Sequence changes in a nanobody against mevalonate kinase

The target was mevalonate kinase from Lachnospiraceae: MAHMERIWGARSGHSREIVENVVQYLKEYPANYQGQVDTLLELLYQAFTEYNSDETPEFRKQVDPLDETLRSLVETDEEADEYMNIVFGLCTTYERQGYIEGIKVGARLMMELMEE

The starting nanobody, numbered sequentially along its chain, was: QVQLQESGGGLVQAGGSLRLSCAASERVRSFYVLGWFRQGPGKEREFAAAIIWYRDRTYYADSVKGRFTISRDNDKNTVYLQMNSLKPDDTAVYYCAASSRPLAGSLRDEEYYQYWGQGTQVTVSS

Co-folded model of the target and the binder:
């Protein structure tokens, strides 16, 4: 424990300070997040959504055909958008899960590669 | 604790314009739908306009279509209702509404919206 903390601190002191400052800043200036944020990874996801607020071209290629099909199956554009909003809620749930778990896996991999 | 606060109401002559603002305590891009409802004297509260997250599509009540424009500014965390060519019949308390979770039903119905502002008075004189 103490040996690893000393080695880790020496290699990552600057990076740890940056992360701590970002966390402190986000806690002082919340981005009007709709839920409680309990971890640094959840705060980073919130910050990620700030930068990625626009749809990517790849997202549109997947969503536009679904949107067109759904609109052809319902009577009004409002009804189609109501169903599409449910789809986007599901997409957000999976996006958050993938973002958080991907960071965890990446961090674990890097730490194991740096052992020895 | 989502909070919505309307502003920009007031007295205006028929034919005039007003822009209502709704400041949100949560980011407006986090809502799947944002809307404006209004309640005239002695009337039930009714749908006026909505903007949805996807492609910023907008929907209007027939009584305001072509005269009102709903928009949002994510940087200012604000939803707007631009009201042009105002008529005495537009006199009402205007409420900002939002939902962070899509509910079953129509976006024109009050039950679709989770959060509500306190309202701002718009009075149109002849």
């Amino acid at each position: 424990m103490a040996h690893m903390e000393r080695i880790w601190g020496a290699r990552s002191g600057h990076s740890r300070e940056i992360v701590e400052n970002v966390v402190q800043y986000l806690k002082e200036y919340p981005a009007n997040y709709q839920g409680q944020v309990d971890t640094l990874l959840e705060l980073l996801y919130q910050a990620f959504t700030e930068y990625n607020s626009d749809e990517t071209p790849e997202f549109r290629k997947q969503v536009d055909p679904l949107d067109e099909t759904l609109r052809s199956l319902v009577e009004t554009d409002e009804e189609a958008d109501e169903y599409m909003n449910i789809v986007f809620g599901l997409c957000t749930t999976y996006e958050r899960q993938g973002y958080i778990e991907g960071i965890k896996v990446g961090a674990r991999l890097m730490m194991e590669l740096m052992e020895e | 604790q989502v909070q919505l606060q309307e502003s920009g109401g007031g007295l205006v002559q028929a034919g005039g314009s007003l822009r209502l603002s709704c400041a949100a305590s949560e980011r407006v891009r986090s809502f799947y739908v944002l809307g404006w409802f209004r309640q005239g004297p002695g009337k039930e509260r009714e749908f006026a306009a909505a903007i949805i997250w996807y492609r910023d599509r907008t929907y209007y009540a027939d009584s305001v279509k072509g005269r009102f424009t709903i928009s949002r500014d994510n940087d200012k965390n604000t939803v707007y209702l631009q009201m042009n060519s105002l008529k005495p019949d537009d006199t009402a308390v205007y409420y900002c509404a939002a939902s962070s979770r899509p509910l079953a039903g129509s976006l024109r119905d009050e039950e679709y919206y989770q959060y509500w502002g306190q309202g701002t008075q718009v009075t149109v004189s002849s």

All structures and binding outcomes here came from computation, and none was measured.

Under R101D, predicted binding improved greatly. This CDR3 position had no steady contact with the target as either arginine or aspartate, although the neighboring Pro102 moved from the target's Ile86 to Gly89. The contacts did not explain so large a gain. The variant became the running best.

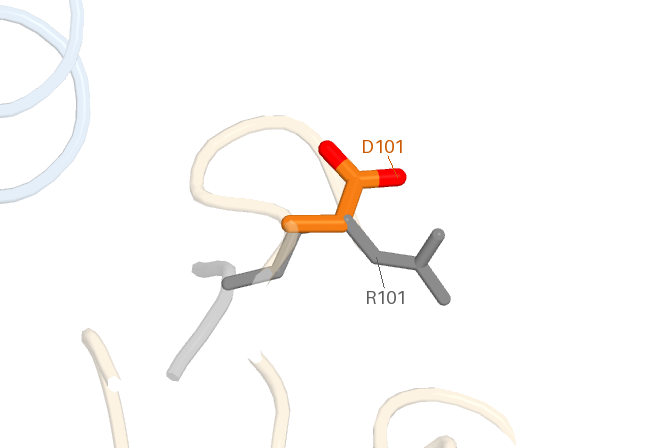
R101D, with no target residue near enough to draw; close-ups show old side chains in gray, new ones in orange and target residues in blue. Throughout, dashed lines are the polar contacts of just the one model drawn; the text counts only contacts that most of the models share.

When R29Y, R108W and Y112L were modeled together, the complex was strongly destabilized, and no reliable binding arrangement emerged. Arg29 and Arg108 had formed salt bridges with the target's Glu50 and Glu78, while Tyr112 only grazed Asn85. Losing two charge pairs may have mattered, but the effects could not be separated.

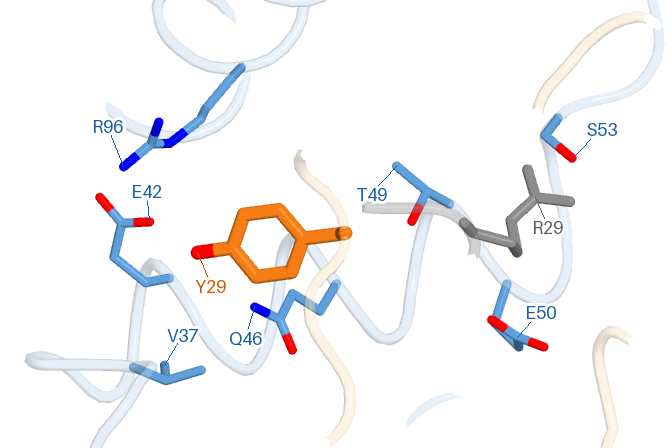
R29Y overlaid on the earlier pose, near target Gln46, Glu50 and Ser53.

Given Y54V alone, the binder was expected to bind far worse, and it could not be placed with confidence. Tyr54 in CDR2 had hydrogen-bonded to the target's Asp67 and lain against Asp81, Met84, Asn85 and Phe88. A short, branched valine probably could not fill that space, and it had no hydroxyl to offer Asp67.

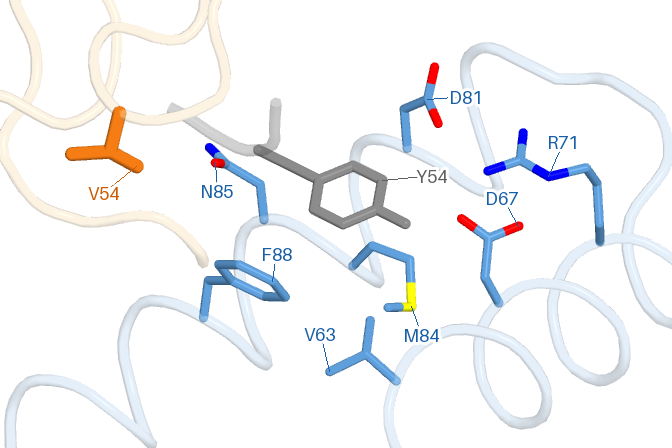
Y54V overlaid on the earlier pose, among target Asp67, Met84, Asn85 and Phe88.

With E26Q, R55W and R108K, predicted binding was severely impaired, leaving no trustworthy pose. Glu26 had touched the target's Gln36, Arg55 had paired with Glu55 and Asp64, and Arg108 with Glu78. Tryptophan could not replace a salt bridge, and lysine kept the charge with less reach, though no single substitution could be blamed.

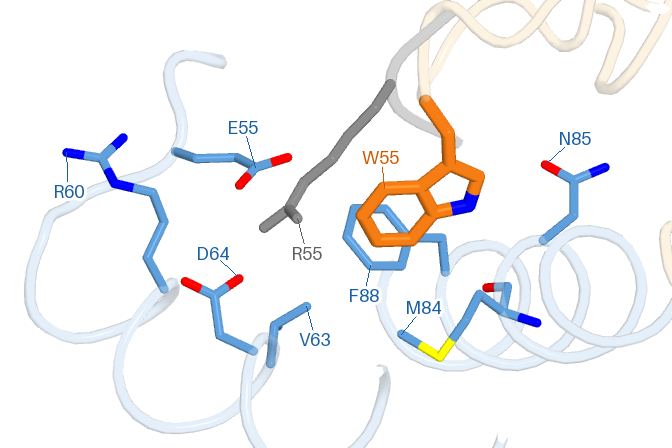
R55W overlaid on the earlier pose, near target Glu55, Arg60 and Asp64.

Modeling R29S, V33Q and I52L stabilized the complex. Ser29 gave up the arginine's bonds to the target's Glu50 and Ser53, Gln33 brushed Asn85 where valine had made no lasting contact, and Leu52 sat against Asp81 and Asn85 as isoleucine had. The binder's Tyr59 gained hydrogen bonds to the backbone of Asp77 and Glu78, which may have helped. All three substitutions entered the running best, with none credited individually.

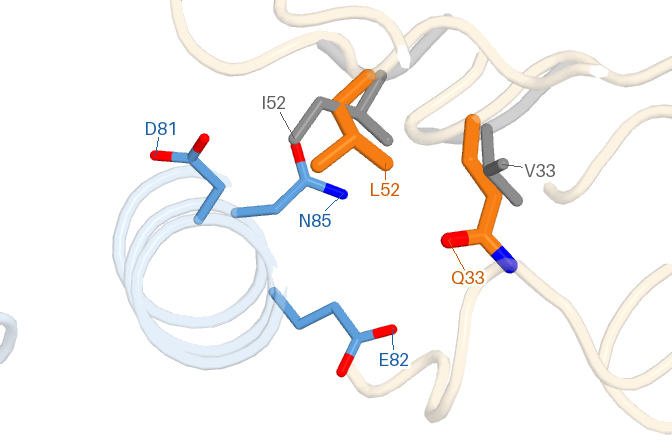
I52L and V33Q beside target Asp81, Glu82 and Asn85.

A binder carrying L52P, W53V and E111D was predicted to bind much worse. Pro52 lost the target's Asp81 and scarcely reached Asn85, Val53 kept Phe88 but lost Thr92, and position 111 stayed out of contact. The new Tyr59 backbone bonds vanished, as did the packing of the binder's Leu107 against Glu78, suggesting a loosening of that side of the interface.

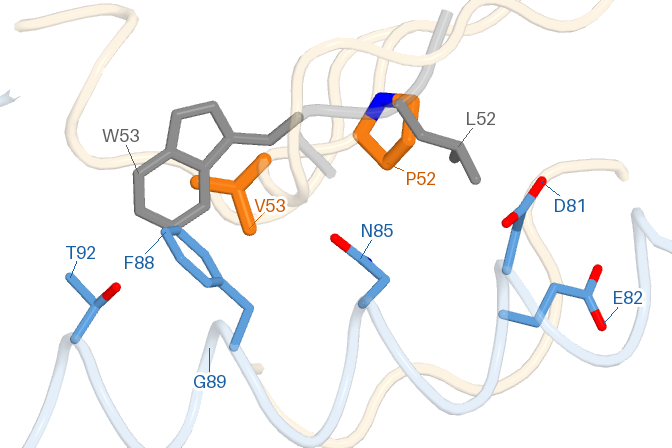
W53V and L52P near target Asp81, Asn85, Phe88 and Thr92.

Under Q33R, L52I and W53S, predicted binding was roughly preserved. Arg33 only skimmed the target's Asn85, and Ile52 matched leucine's contacts. Ser53 lost Thr92 but retained both the Phe88 contact and the backbone hydrogen bond to Asn85, hinting that the large tryptophan ring was dispensable. The running best was unchanged.

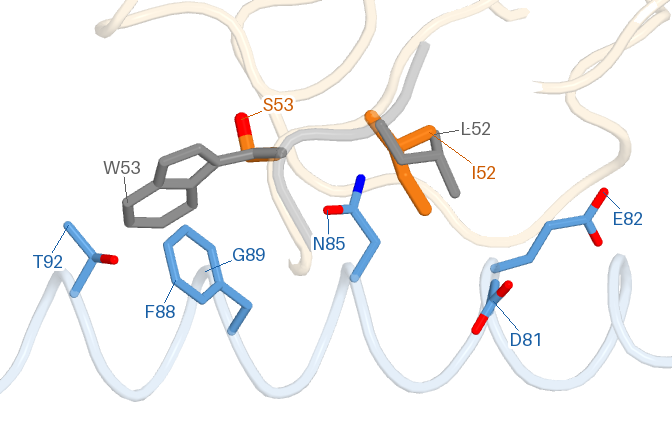
W53S and L52I near target Asp81, Asn85, Phe88 and Thr92.

When Q33L was modeled, the complex was essentially unaffected. Leucine, like glutamine, sat at the very edge of the target's Asn85, so the polarity of this CDR1 side chain seemed to matter little. Gln33 stayed.

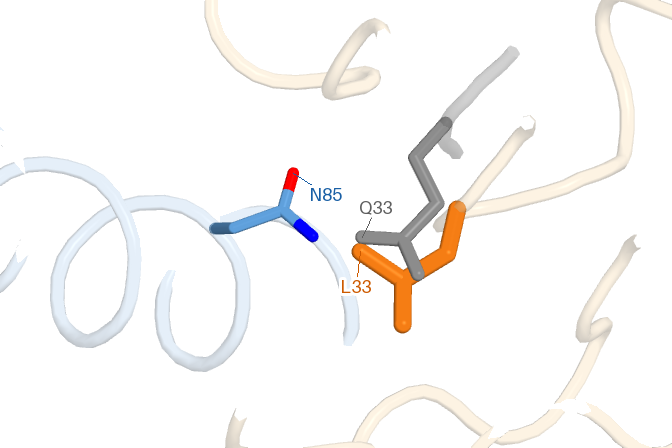
Q33L beside target Asn85.

With L52S, the binder was expected to bind far worse. Serine lost the target's Asp81 and made only glancing contact with Asn85. As with proline, Tyr59 lost its bonds to the Asp77 and Glu78 backbone, and Leu107 came off Glu78. This lone substitution suggested that a bulky aliphatic side chain at 52 supported neighboring contacts as well as its own.

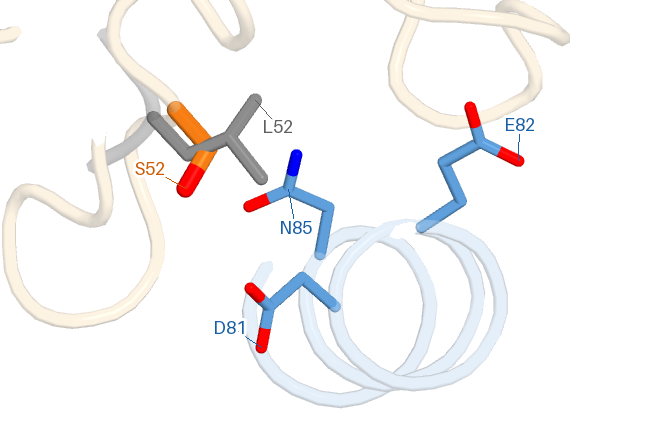
L52S near target Asp81, Glu82 and Asn85.

Predicted binding under Y32F was about the same. Phenylalanine kept the backbone hydrogen bond to the target's Asn85 and still rested on Gly89, although the binder's Trp53 slipped off Thr92. The hydroxyl apparently added little, and the running best kept its tyrosine.

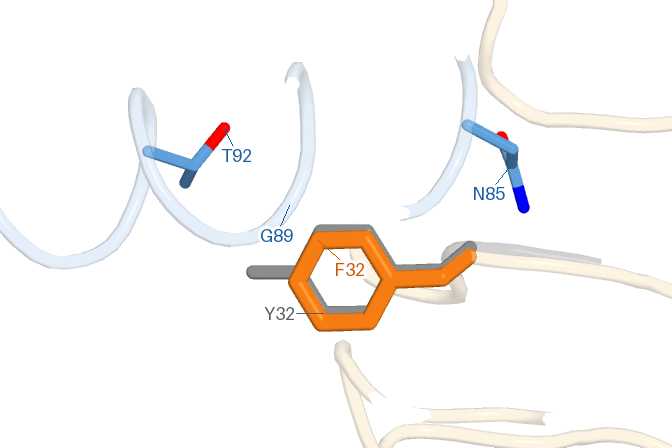
Y32F near target Asn85, Gly89 and Thr92.

When R27Y, W53Y and R55W were modeled, the complex was destabilized. Tyr27 traded a salt bridge with the target's Glu50 for packing against Val37 and Gln46. Trp55 traded salt bridges with Glu55 and Asp64 for packing against Glu55, Arg60 and Phe88. Tyr53 added a hydrogen bond to Thr92. These gains seemingly did not repay the lost charge pairs on so acidic a surface.

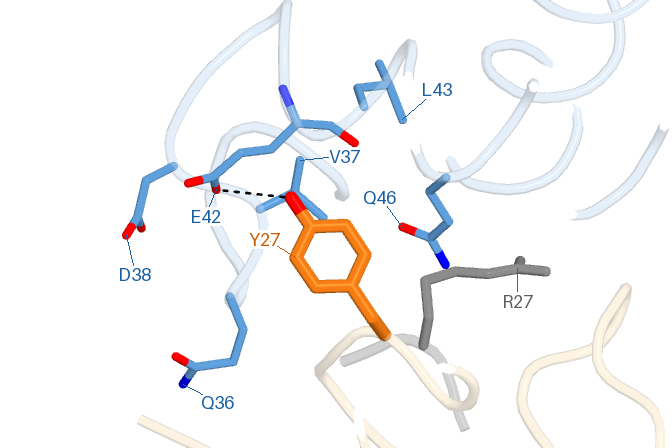
R27Y near target Val37 and Gln46, with the old binder overlaid on the new pose.

Given R55N, A104W and L107N, the binder was predicted to bind far worse, with no dependable pose. Arg55 had bridged the target's Glu55 and Asp64, Ala104 had just reached Ile86, and Leu107 had lain along Glu78 and Glu82. Lost charge, added bulk or lost hydrophobic packing could each have contributed.

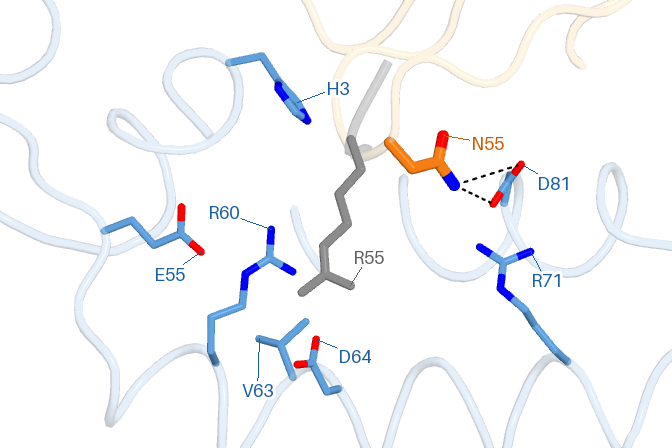
R55N near target Glu55, Arg60 and Asp64.

Under W53A, predicted binding improved. Alanine gave up the target's Thr92 but held the backbone hydrogen bond to Asn85 and the contact with Phe88, while the binder's Arg55 added packing against Glu55. A methyl group evidently sufficed here, and removing the ring may have let CDR2 settle more comfortably. This variant became the running best.

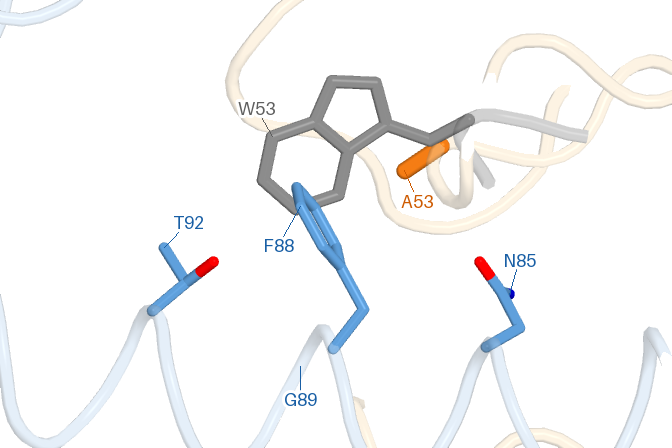
W53A beside target Asn85, Phe88, Gly89 and Thr92.

Modeling A53D, Y54F and R108E strongly destabilized the complex. Asp53 lost contact with the target's Phe88, and Phe54 kept much of the tyrosine's packing but could not hydrogen-bond to Asp67. Glu108 replaced a salt bridge to Glu78 with a close pair of negative charges. Repulsion was a plausible cause, though it was not tested alone.

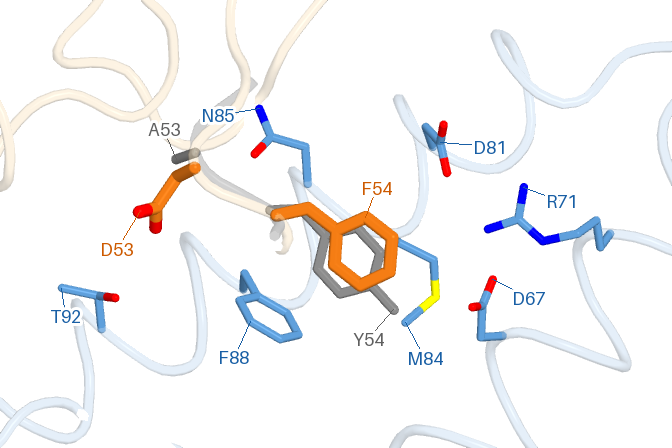
Y54F and A53D near target Asp67, Met84, Asn85 and Phe88.

With Q33N, L103F and L107V, the binder was expected to bind worse. Asn33 gained a hydrogen bond to the target's Asn85, and Phe103 packed against Ile86 and Leu90, where leucine had only grazed Ile86. Val107 kept its backbone bond to Glu82 but lost the packing against Glu78 and Glu82, and Tyr59 lost its bond to the Glu78 backbone. Those losses may have outweighed the additions.

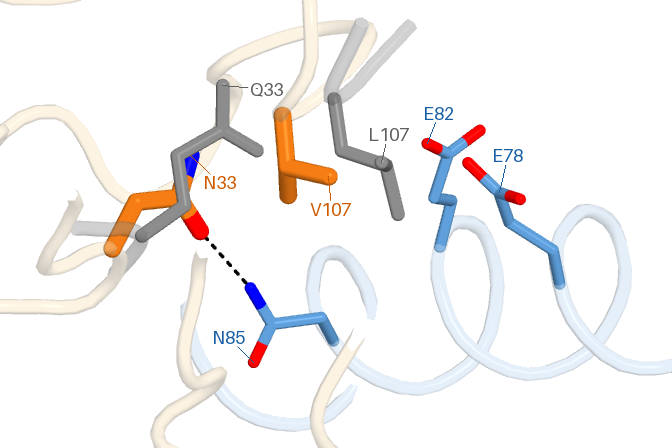
L107V and Q33N near target Glu78, Glu82 and Asn85.

Under Y32F, now alongside Ala53, predicted binding was again preserved. The ring kept the tyrosine's contacts with the target's Asn85 and Gly89 and also reached Phe88 and Thr92. The extra contacts brought no clear benefit, so the substitution was not kept.

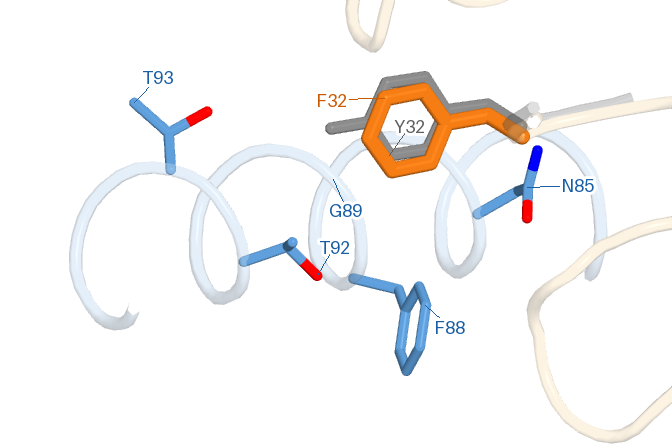
Y32F near target Asn85, Phe88, Gly89 and Thr92.

The best design overall carried R29S, V33Q, I52L, W53A and R101D. It was predicted to bind far better than the starting nanobody, with moderate confidence in the modeled interface.

Its sequence was: QVQLQESGGGLVQAGGSLRLSCAASERVSSFYQLGWFRQGPGKEREFAAAILAYRDRTYYADSVKGRFTISRDNDKNTVYLQMNSLKPDDTAVYYCAASSDPLAGSLRDEEYYQYWGQGTQVTVSS

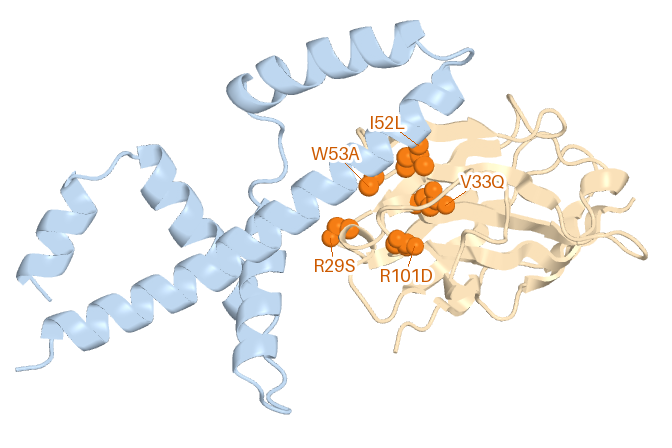
The final complex, with the target in pale blue, the binder in pale orange and side chains that differ from the start as orange spheres.

The predictions favored a binder that gripped the target's helical stretch from Asp77 to Gly89, chiefly through CDR2. Single substitutions gave the clearest guidance: tyrosine over valine at 54, against the target's Met84, Phe88 and Asp67, and leucine over serine at 52, against Asp81 and Asn85, where isoleucine also seemed to serve. Alanine beat tryptophan at 53, and either tyrosine or phenylalanine suited 32. The backbones of 32, 53 and 54 all hydrogen-bonded to Asn85, while position 33 was tolerant. Aspartate was favored over arginine at 101, for reasons the contacts did not reveal.

Around that core, the predictions favored keeping the binder's Arg27 against Glu50, Arg55 against Glu55 and Asp64, and Arg108 and Leu107 against Glu78, although that evidence came only from combined substitutions. Arg57 and Tyr59 held Asp81 but were never varied. The changes to avoid were shrinking 52 or 54 and, less certainly, shortening 107, trading those arginines for aromatic rings, or placing an acidic side chain opposite Glu78.